Client: The target is an HPt domain-containing protein from Spirosoma: MRPDIDVASTQLDQKDMTMEEGSRLEPMTLSYSLDRNLLNELYGDDIDYATSMFETFLEEVLPEFNTIEPLLEQQRWEDVRQLAHKLRPTLGMVGLSDMEMLLAQFEVAVETSVESKRIHRLWHLFHADLMSCKPLVEAEWQRLLTKTKS

The starting minibinder is: MSRRRRRERRRRRRIDAFQRAAESLFEEIEAVSSSGSSSAASREARDEASDSYEELYFNYRAFKRQIGDSPDVEGMRELLEELDRLVYGPQ

The predicted pose of the binder on its target:
């Protein structure tokens, strides 16, 4: 995280090693846990259905996120927005509620910004966070698989 | 009661829920079209319809993976094809 231009009131900065990795800004920390209340609401005890939903996300949807990058490189902003919009609901369906909110914010940024550098930066931050969440989704999928064998 | 029987009942409920959600989306799109508005409210309504469609489409993909080809899955696909034309087709 870079308290970039807005500058944090605590100034340390990226210049300090950060830091980041030892960052300080708590509000920038995403939740790295699945939204259990949402998953319970969506699936209840329908383990077979939940398993299919997680598998579909991991096998089909997550690779589709990679197709945004070429569109960004070609500056095809409306195509980027449309694809992000299509993929956004799938994040909630596997309990990645914070990531869903971030993608919605990215969608708005693409629609309202003319600055390519900012759009690229926001995408790369989002995508890195999404990839860091992949193990959480994989772990839940494996947990669901063990329950379907019973 | 057997696990197979409970699984079959949950499946039927999911299919019924999908059909009701699809019907609600058809009605929503028709209401927006009848209003004829091209205002910001109309754009917001189209974005909402697109969100609902994509949720249904994701559910269909997962349901097909779960149960394979069947008349119920084919019915879902047919509903989605019609909804796709309404949500994304020429206005």
């Amino acid at each position: 995280m870079r308290p970039d231009i807005d500058v944090a009131s605590t100034q340390l900065d990226q210049k300090d090693m950060t830091m980041e990795e030892g960052s300080r800004l708590e509000p920038m920390t995403l939740s790295y846990s699945l939204d259990r209340n949402l998953l319970n609401e969506l699936y209840g005890d329908d383990i077979d259905y939940a398993t299919s939903m997680f598998e579909t996300f991991l096998e089909e949807v997550l690779p589709e996120f990679n197709t945004i990058e070429p569109l960004l490189e070609q500056q095809r902003w409306e195509d980027v927005r449309q694809l992000a919009h299509k993929l956004r609901p799938t994040l909630g369906m596997v309990g990645l509620s914070d990531m869903e909110m971030l993608l919605a914010q990215f969608e708005v940024a693409v629609e309202t910004s003319v600055e390519s550098k900012r759009i690229h930066r926001l995408w790369h931050l989002f995508h890195a966070d999404l990839m860091s969440c992949k193990p959480l989704v994989e772990a839940e999928w494996q947990r669901l698989l063990t329950k379907t064998k019973s | 009661m057997s696990r197979r029987r409970r699984r079959e009942r949950r499946r039927r409920r999911r299919i019924d829920a999908f059909q009701r959600a699809a019907e609600s989306l058809f009605e929503e799109i028709e209401a927006v079209s009848s209003s004829g508005s091209s205002s910001a409210a109309s754009r917001e309504a189209r974005d909402e319809a697109s969100d609902s469609y994509e949720e249904l489409y994701f559910n269909y993909r997962a349901f097909k993976r779960q149960i394979g080809d069947s008349p119920d899955v084919e019915g879902m696909r047919e509903l989605l094809e019609e909804l796709d034309r309404l949500v994304y087709g020429p206005q």

Consultant: Every structure and effect described here comes from a computational prediction of the interface, with nothing measured.

Client: What happens with R14→Q/E54→A in the binder?

Consultant: The modelled interaction gets weaker. R14, in the first helix, forms a salt bridge with the target's D46, hydrogen-bonds to the backbone of L42 and Y43, and rests on Y49. Glutamine keeps none of this. In the second helix, A54 trades a salt bridge with the target's K86 for contact with P89. The binder shifts and loses other charge pairs, and either swap could be responsible.

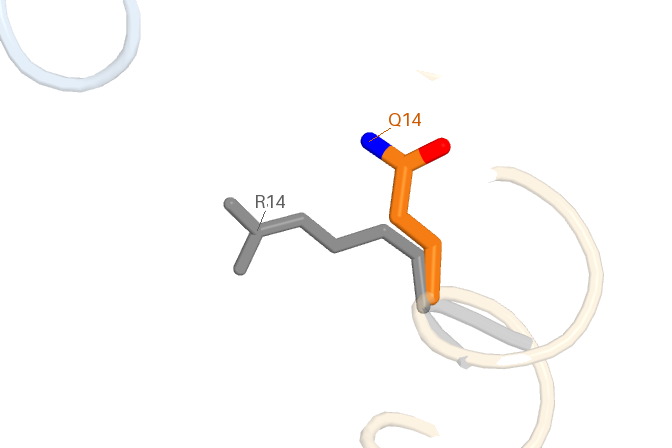
R14→Q, with the old binder laid onto the new pose and no target residue near enough to draw; close-ups show old side chains in gray, new ones in orange and target residues in blue. Dashes in these pictures mark polar contacts in a single prediction; only those that persist from model to model count as bonds in the text.

Client: And R61→Y on its own?

Consultant: The modelled interaction becomes far weaker, and no reliable pose emerges. R61 reaches from the second helix to the target's E60 and E64. Tyrosine has no positive charge to offer these glutamates, which probably explains the loss.

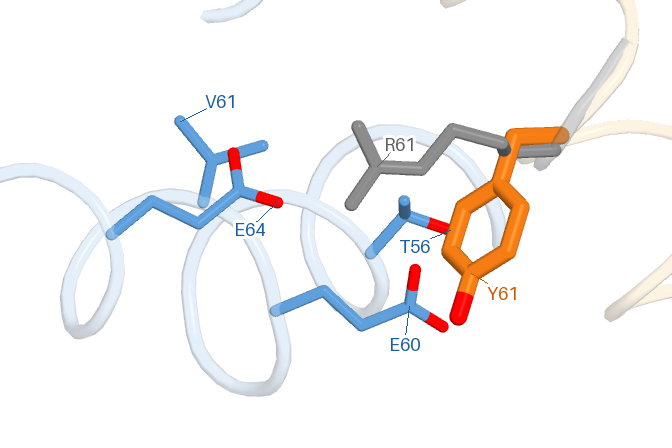
R61→Y laid onto the earlier pose, beside the target's T56, E60, V61 and E64.

Client: How does R10→Q/R65→P fare?

Consultant: It weakens the modelled interaction. Q10 gives up the salt bridge to the target's D46, though it hydrogen-bonds to D45. P65 loses arginine's salt bridges to the target's E55 and E60 and its hydrogen bond to T56. Proline can also distort a helix, making it the likelier cause, but this mutant doesn't separate the swaps.

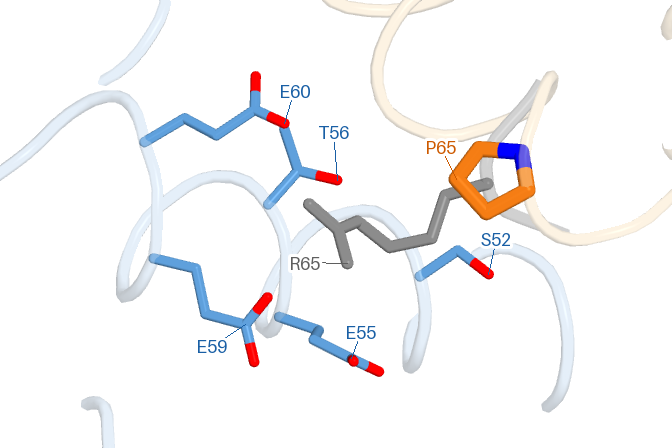
R65→P near the target's S52, E55, T56, E59 and E60.

Client: What about D51→Q/E54→Y/R61→Y?

Consultant: The modelled interaction is weaker than with the baseline, still the starting design. Q51 loses the salt bridge to the target's R88 but lies against H85 and P89. Y54 gives up the K86 charge pair, hydrogen-bonds to the target's E64 and contacts K86, L87 and T90. Y61 only grazes T56. The drop is smaller than with R61→Y alone, so the added swaps seem to compensate in part.

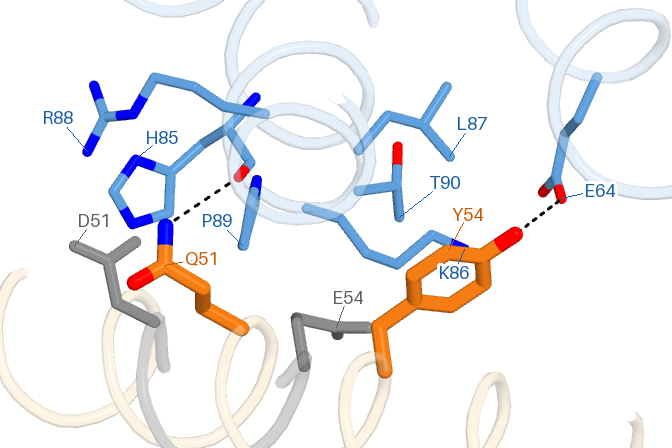
E54→Y and D51→Q with the target's E64, H85, K86, L87, R88, P89 and T90.

Client: What does R7→Q/R61→K do?

Consultant: This mutant also gives a weaker modelled interaction. Q7, in the first helix, replaces a salt bridge to the target's D48 with a hydrogen bond. K61 pairs with the target's E60 but misses E64, perhaps because lysine lacks arginine's broad charged tip. Either loss could matter.

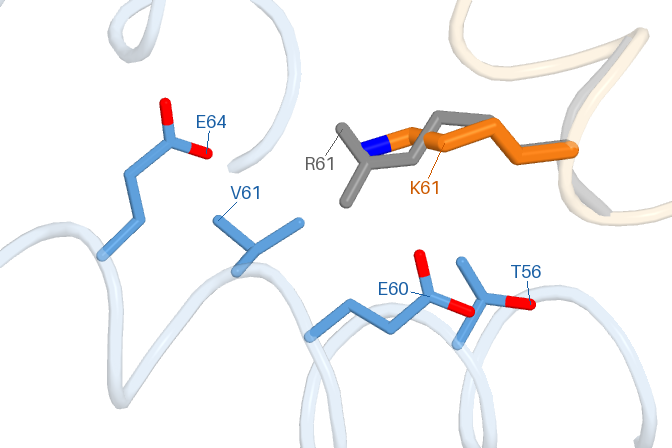
R61→K beside the target's T56, E60, V61 and E64.

Client: And R61→Q?

Consultant: The modelled interaction gets much weaker. Glutamine settles against the target's T56, and the salt bridges to E60 and E64 disappear. As with tyrosine, a neutral polar group appears to be a poor substitute for a positive charge here.

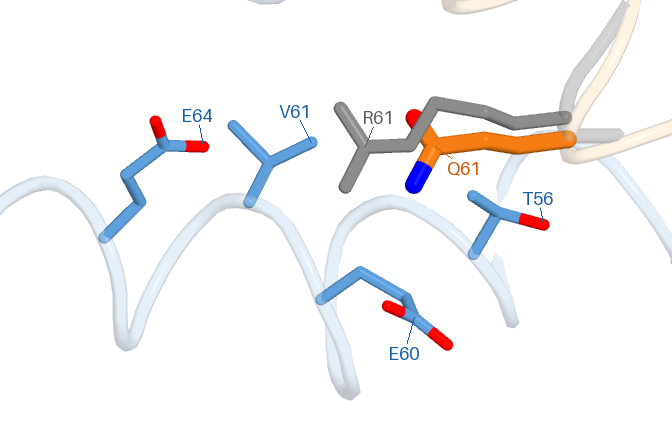
R61→Q with the target's T56, E60, V61 and E64.

Client: What comes of R10→N?

Consultant: The modelled interaction gets stronger, and this mutant becomes the baseline. N10 still rests against the target's D46 but forms no salt bridge, so the contacts don't explain the gain. The binder's R14 also pairs with D46, which may make a charge at 10 dispensable.

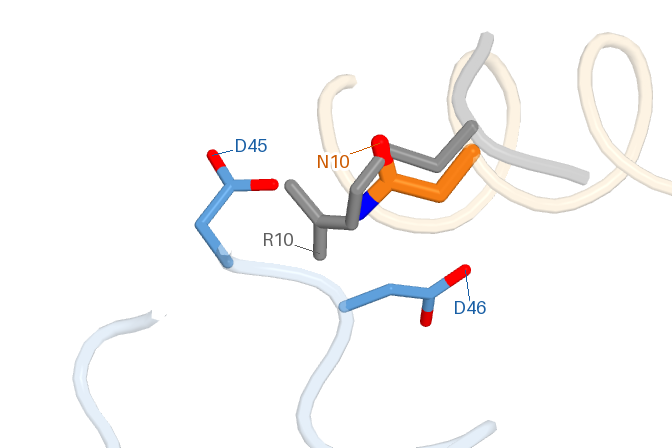
R10→N next to the target's D45 and D46.

Client: How about L80→A?

Consultant: That leaves the modelled interaction weaker than the new baseline's. Position 80 lies in the binder's third helix and has no lasting contact with the target before or after. Removing leucine's bulk might loosen the packing between the binder's own helices.

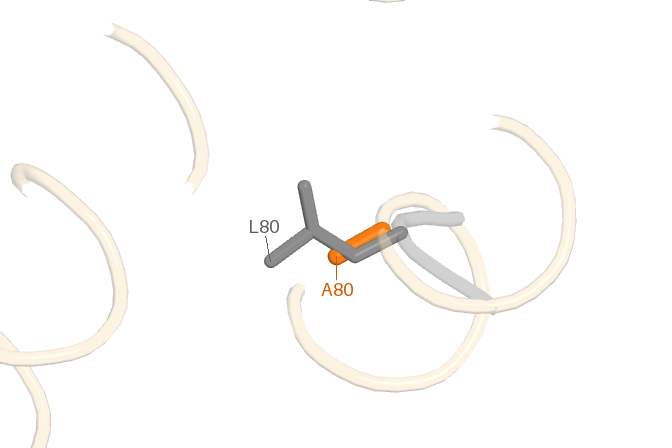
L80→A, with no target residue close enough to draw.

Client: What is the effect of E55→H in the binder?

Consultant: The modelled interaction is about the same, so the baseline stays. The glutamate lies against the target's M93, and histidine touches both M93 and P89. Meanwhile the binder's R14 loses its hydrogen bond to the backbone of L42. A negative charge seems unnecessary on this nonpolar patch.

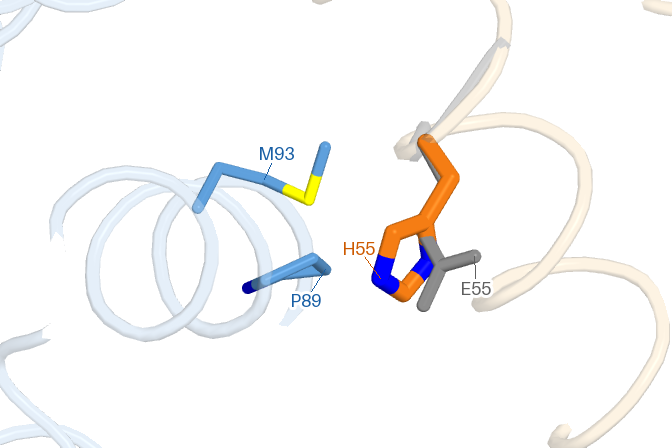
The binder's E55→H against the target's P89 and M93.

Client: And R14→Q/N59→D?

Consultant: The modelled interaction weakens sharply, leaving no dependable pose. In the baseline, R14 holds the target's L42, Y43, D46 and Y49, and the binder's N59 hydrogen-bonds to Y49. The swaps remove a positive charge and add a negative one near an acidic stretch of the target. That is a plausible cause, though their shares are unknown.

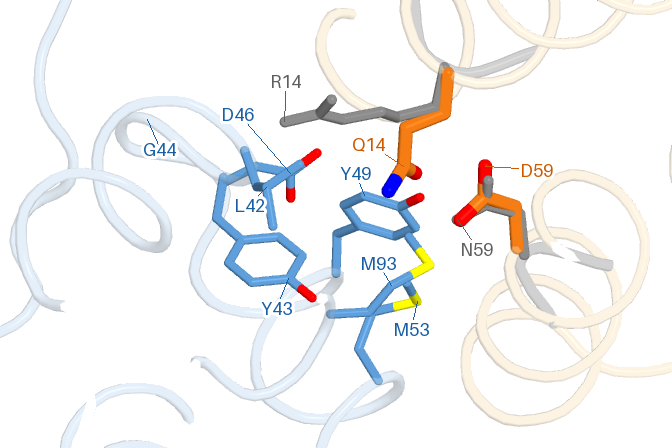
R14→Q and N59→D laid onto the earlier pose, with the target's L42, Y43, G44, D46, Y49, M53 and M93.

Client: What happens with R11→A/F63→L?

Consultant: The modelled interaction strengthens, and both swaps join the baseline. Position 11 makes no steady target contact with either side chain. In the second helix, F63 only brushes the target's S52, whereas L63 sits against Y49. Leucine may fit that aromatic ring better, but an indirect contribution from A11 can't be excluded.

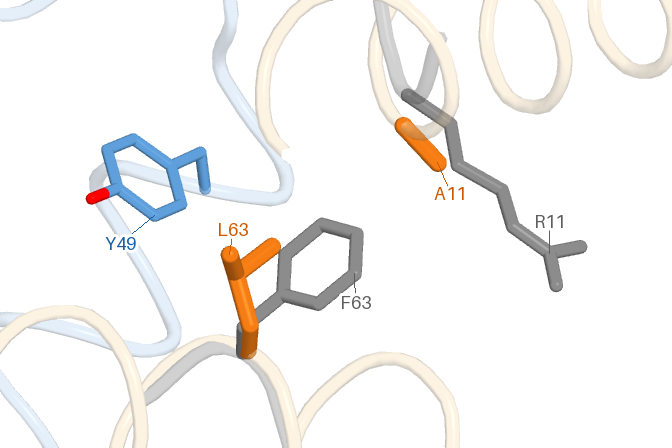
F63→L and R11→A, with the target's Y49.

Client: Does R7→K change anything?

Consultant: The modelled interaction holds roughly level, and R7 stays. Lysine still lies against the target's D48 but no longer makes the salt bridge, suggesting that this particular pairing isn't essential.

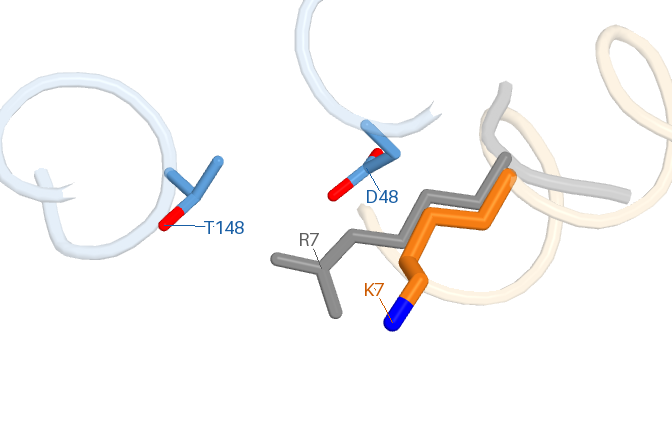
R7→K near the target's D48 and T148.

Client: What about R14→I/S50→L/E55→F?

Consultant: The modelled interaction is far weaker, with no trustworthy pose. Isoleucine cannot supply R14's salt bridge to the target's D46 or its hydrogen bonds to the nearby backbone. Leucine cannot reproduce S50's hydrogen bond to the target's H85, and phenylalanine puts a large ring where the binder's E55 just skims P89. No swap is isolated, but every mutant lacking R14 has lost ground.

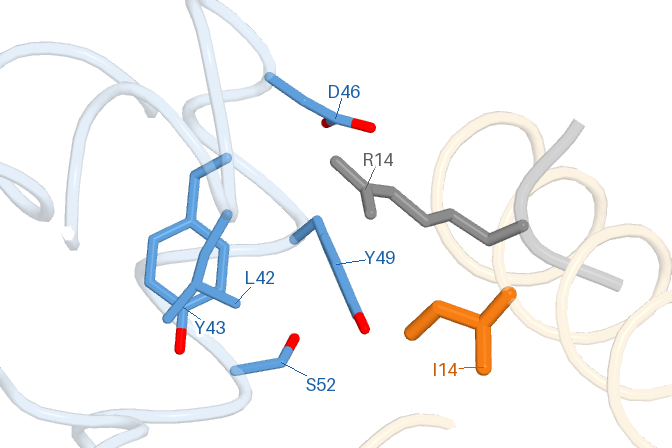
R14→I with the target's L42, Y43, D46, Y49 and S52.

Client: And F58→I/R61→N/L63→M?

Consultant: Here the modelled interaction gets much weaker. F58, in the second helix, nestles among the target's M53, T56, F57, V61, T90 and M93, while the smaller isoleucine reaches only M53 and T90. N61 loses the salt bridges to E60 and E64, and M63 keeps the contact with Y49. An underfilled pocket probably hurts, although losing R61 could account for much of the drop.

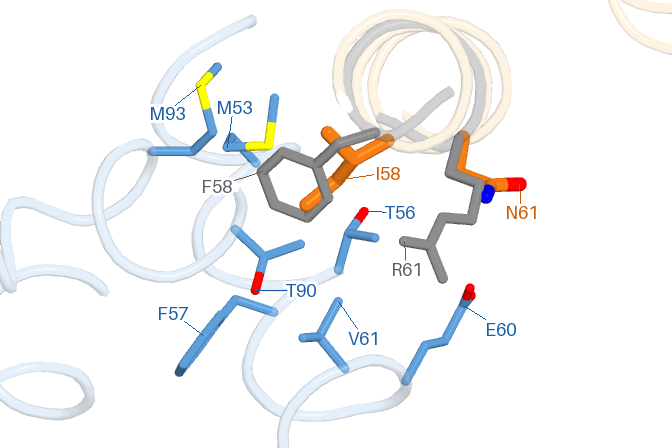
F58→I and R61→N among the target's M53, T56, F57, E60, V61, T90 and M93.

Client: How does S24→A/A62→G/V73→I come out?

Consultant: The modelled interaction is essentially unchanged, and none of the swaps is kept. Positions 24 and 73, in the first and third helices, stay clear of the target. G62 loses alanine's packing against the target's S52 and M53 but keeps the backbone hydrogen bond to S52. The methyl group seems expendable, at least in this combination.

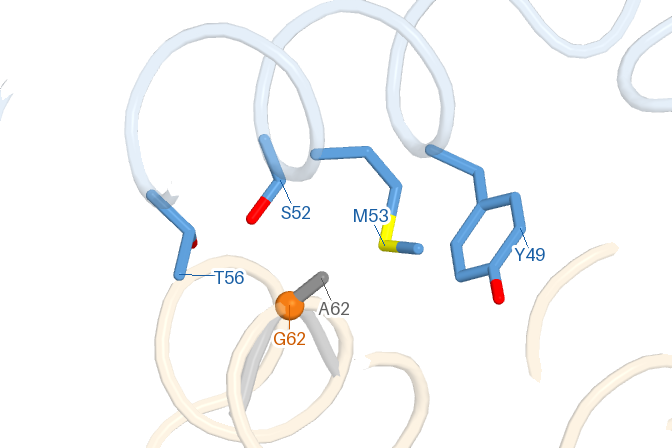
A62→G beside the target's Y49, S52, M53 and T56.

Client: What do you make of D51→V/E54→S/Q66→L?

Consultant: It gives a stronger modelled interaction and becomes the baseline. V51 exchanges a hydrogen bond to the target's H85 and a salt bridge to R88 for packing on H85 and P89. S54 stays against K86 and adds a hydrogen bond to its backbone. L66 keeps glutamine's contact with the target's D48 and also reaches Y49. Elsewhere, the binder's D47 gains a salt bridge to R81, while S50 lets go of H85. Nonpolar side chains against these rings may be the advantage, but the credit belongs to the set.

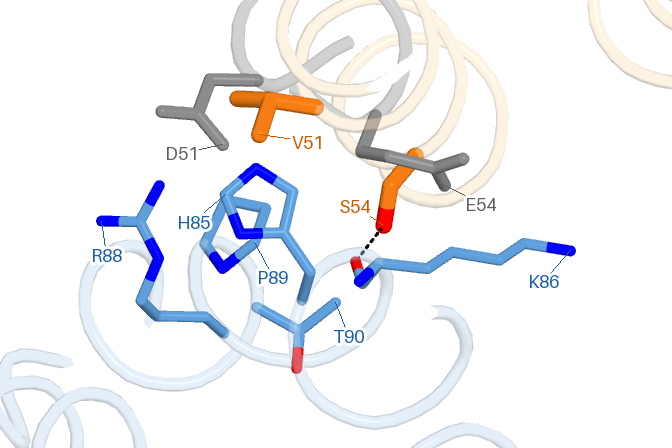
D51→V and E54→S with the target's H85, K86, R88, P89 and T90.

Client: And S39→P/S42→L/S52→T in the binder?

Consultant: The modelled interaction hardly moves, so the baseline stands. These second-helix positions have no steady target contact before or after. The binder's R3 loses a hydrogen bond to the backbone of the target's S150, and R43 stops packing on R81, with no evident cost.

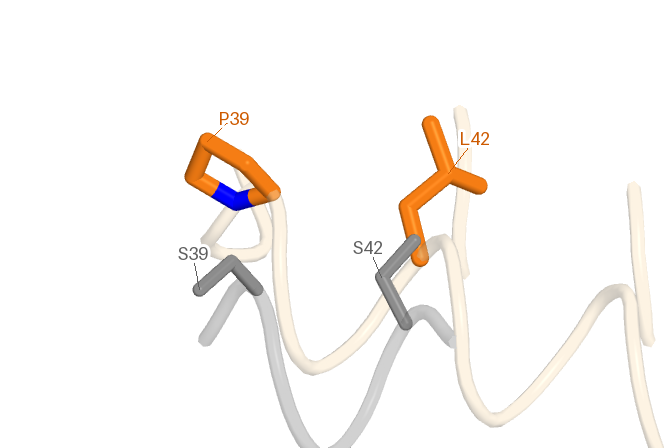
S39→P and S42→L, with no target residue near enough to draw.

Client: What does N59→G do?

Consultant: The modelled interaction gets weaker. N59 hydrogen-bonds to the target's Y49, whereas glycine makes only faint contact with Y49 and M53. The lost bond is a likely reason, and glycine's flexibility may also unsettle the helix beside F58.

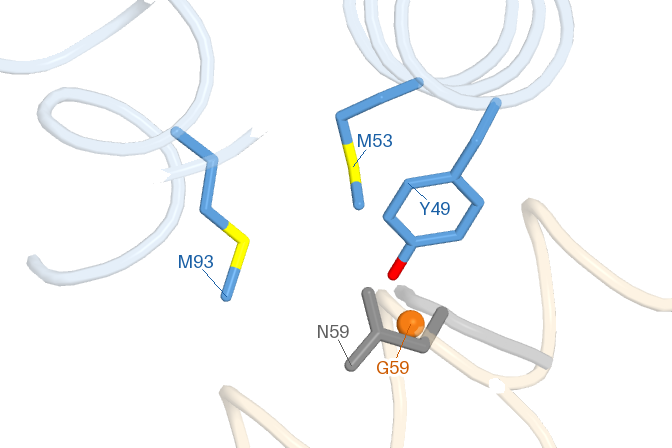
N59→G near the target's Y49, M53 and M93.

Client: Which design comes out best overall?

Consultant: The one carrying R10→N/R11→A/D51→V/E54→S/F63→L/Q66→L. Its modelled interaction is far stronger than the starting design's, and its interface is predicted with confidence. The sequence is: MSRRRRRERNARRRIDAFQRAAESLFEEIEAVSSSGSSSAASREARDEASVSYSELYFNYRALKRLIGDSPDVEGMRELLEELDRLVYGPQ

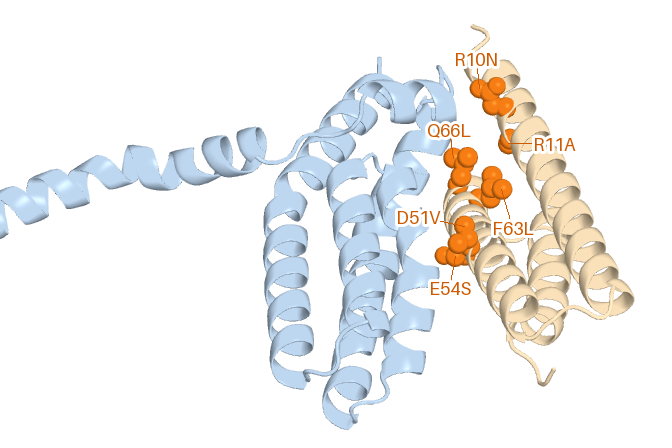
The final complex, with the target in pale blue, the binder in pale orange and side chains that differ from the start as orange spheres.

Client: So what does this target want from a binder?

Consultant: The predictions favor a helix with a nonpolar centre, supported by well-placed arginines. The binder's F58 fills the pocket around the target's M53, F57 and M93. R61 faces the target's E60 and E64, pairing with E64 in the final design, and has the clearest evidence, since neutral replacements made alone are very costly. R65 engages the target's E55, E59 and E60, and R14 holds D46 and the backbone nearby. Support for F58, R65 and R14 comes only from combined swaps.

Around the target's Y49, the predictions favor a hydrogen bond from the binder's N59 and leucines at 63 and 66. They favor valine at 51 against the target's H85 and P89, serine at 54 by K86, and asparagine at 10. Apart from N59 and N10, these preferences also come from combinations.

Not every salt bridge needs keeping, as positions 7, 10 and 51 suggest. The predictions argue against removing the charge at 14 or 61, shrinking F58, putting proline at 65, placing glycine or aspartate at 59, or trimming L80, even though it lies outside the interface.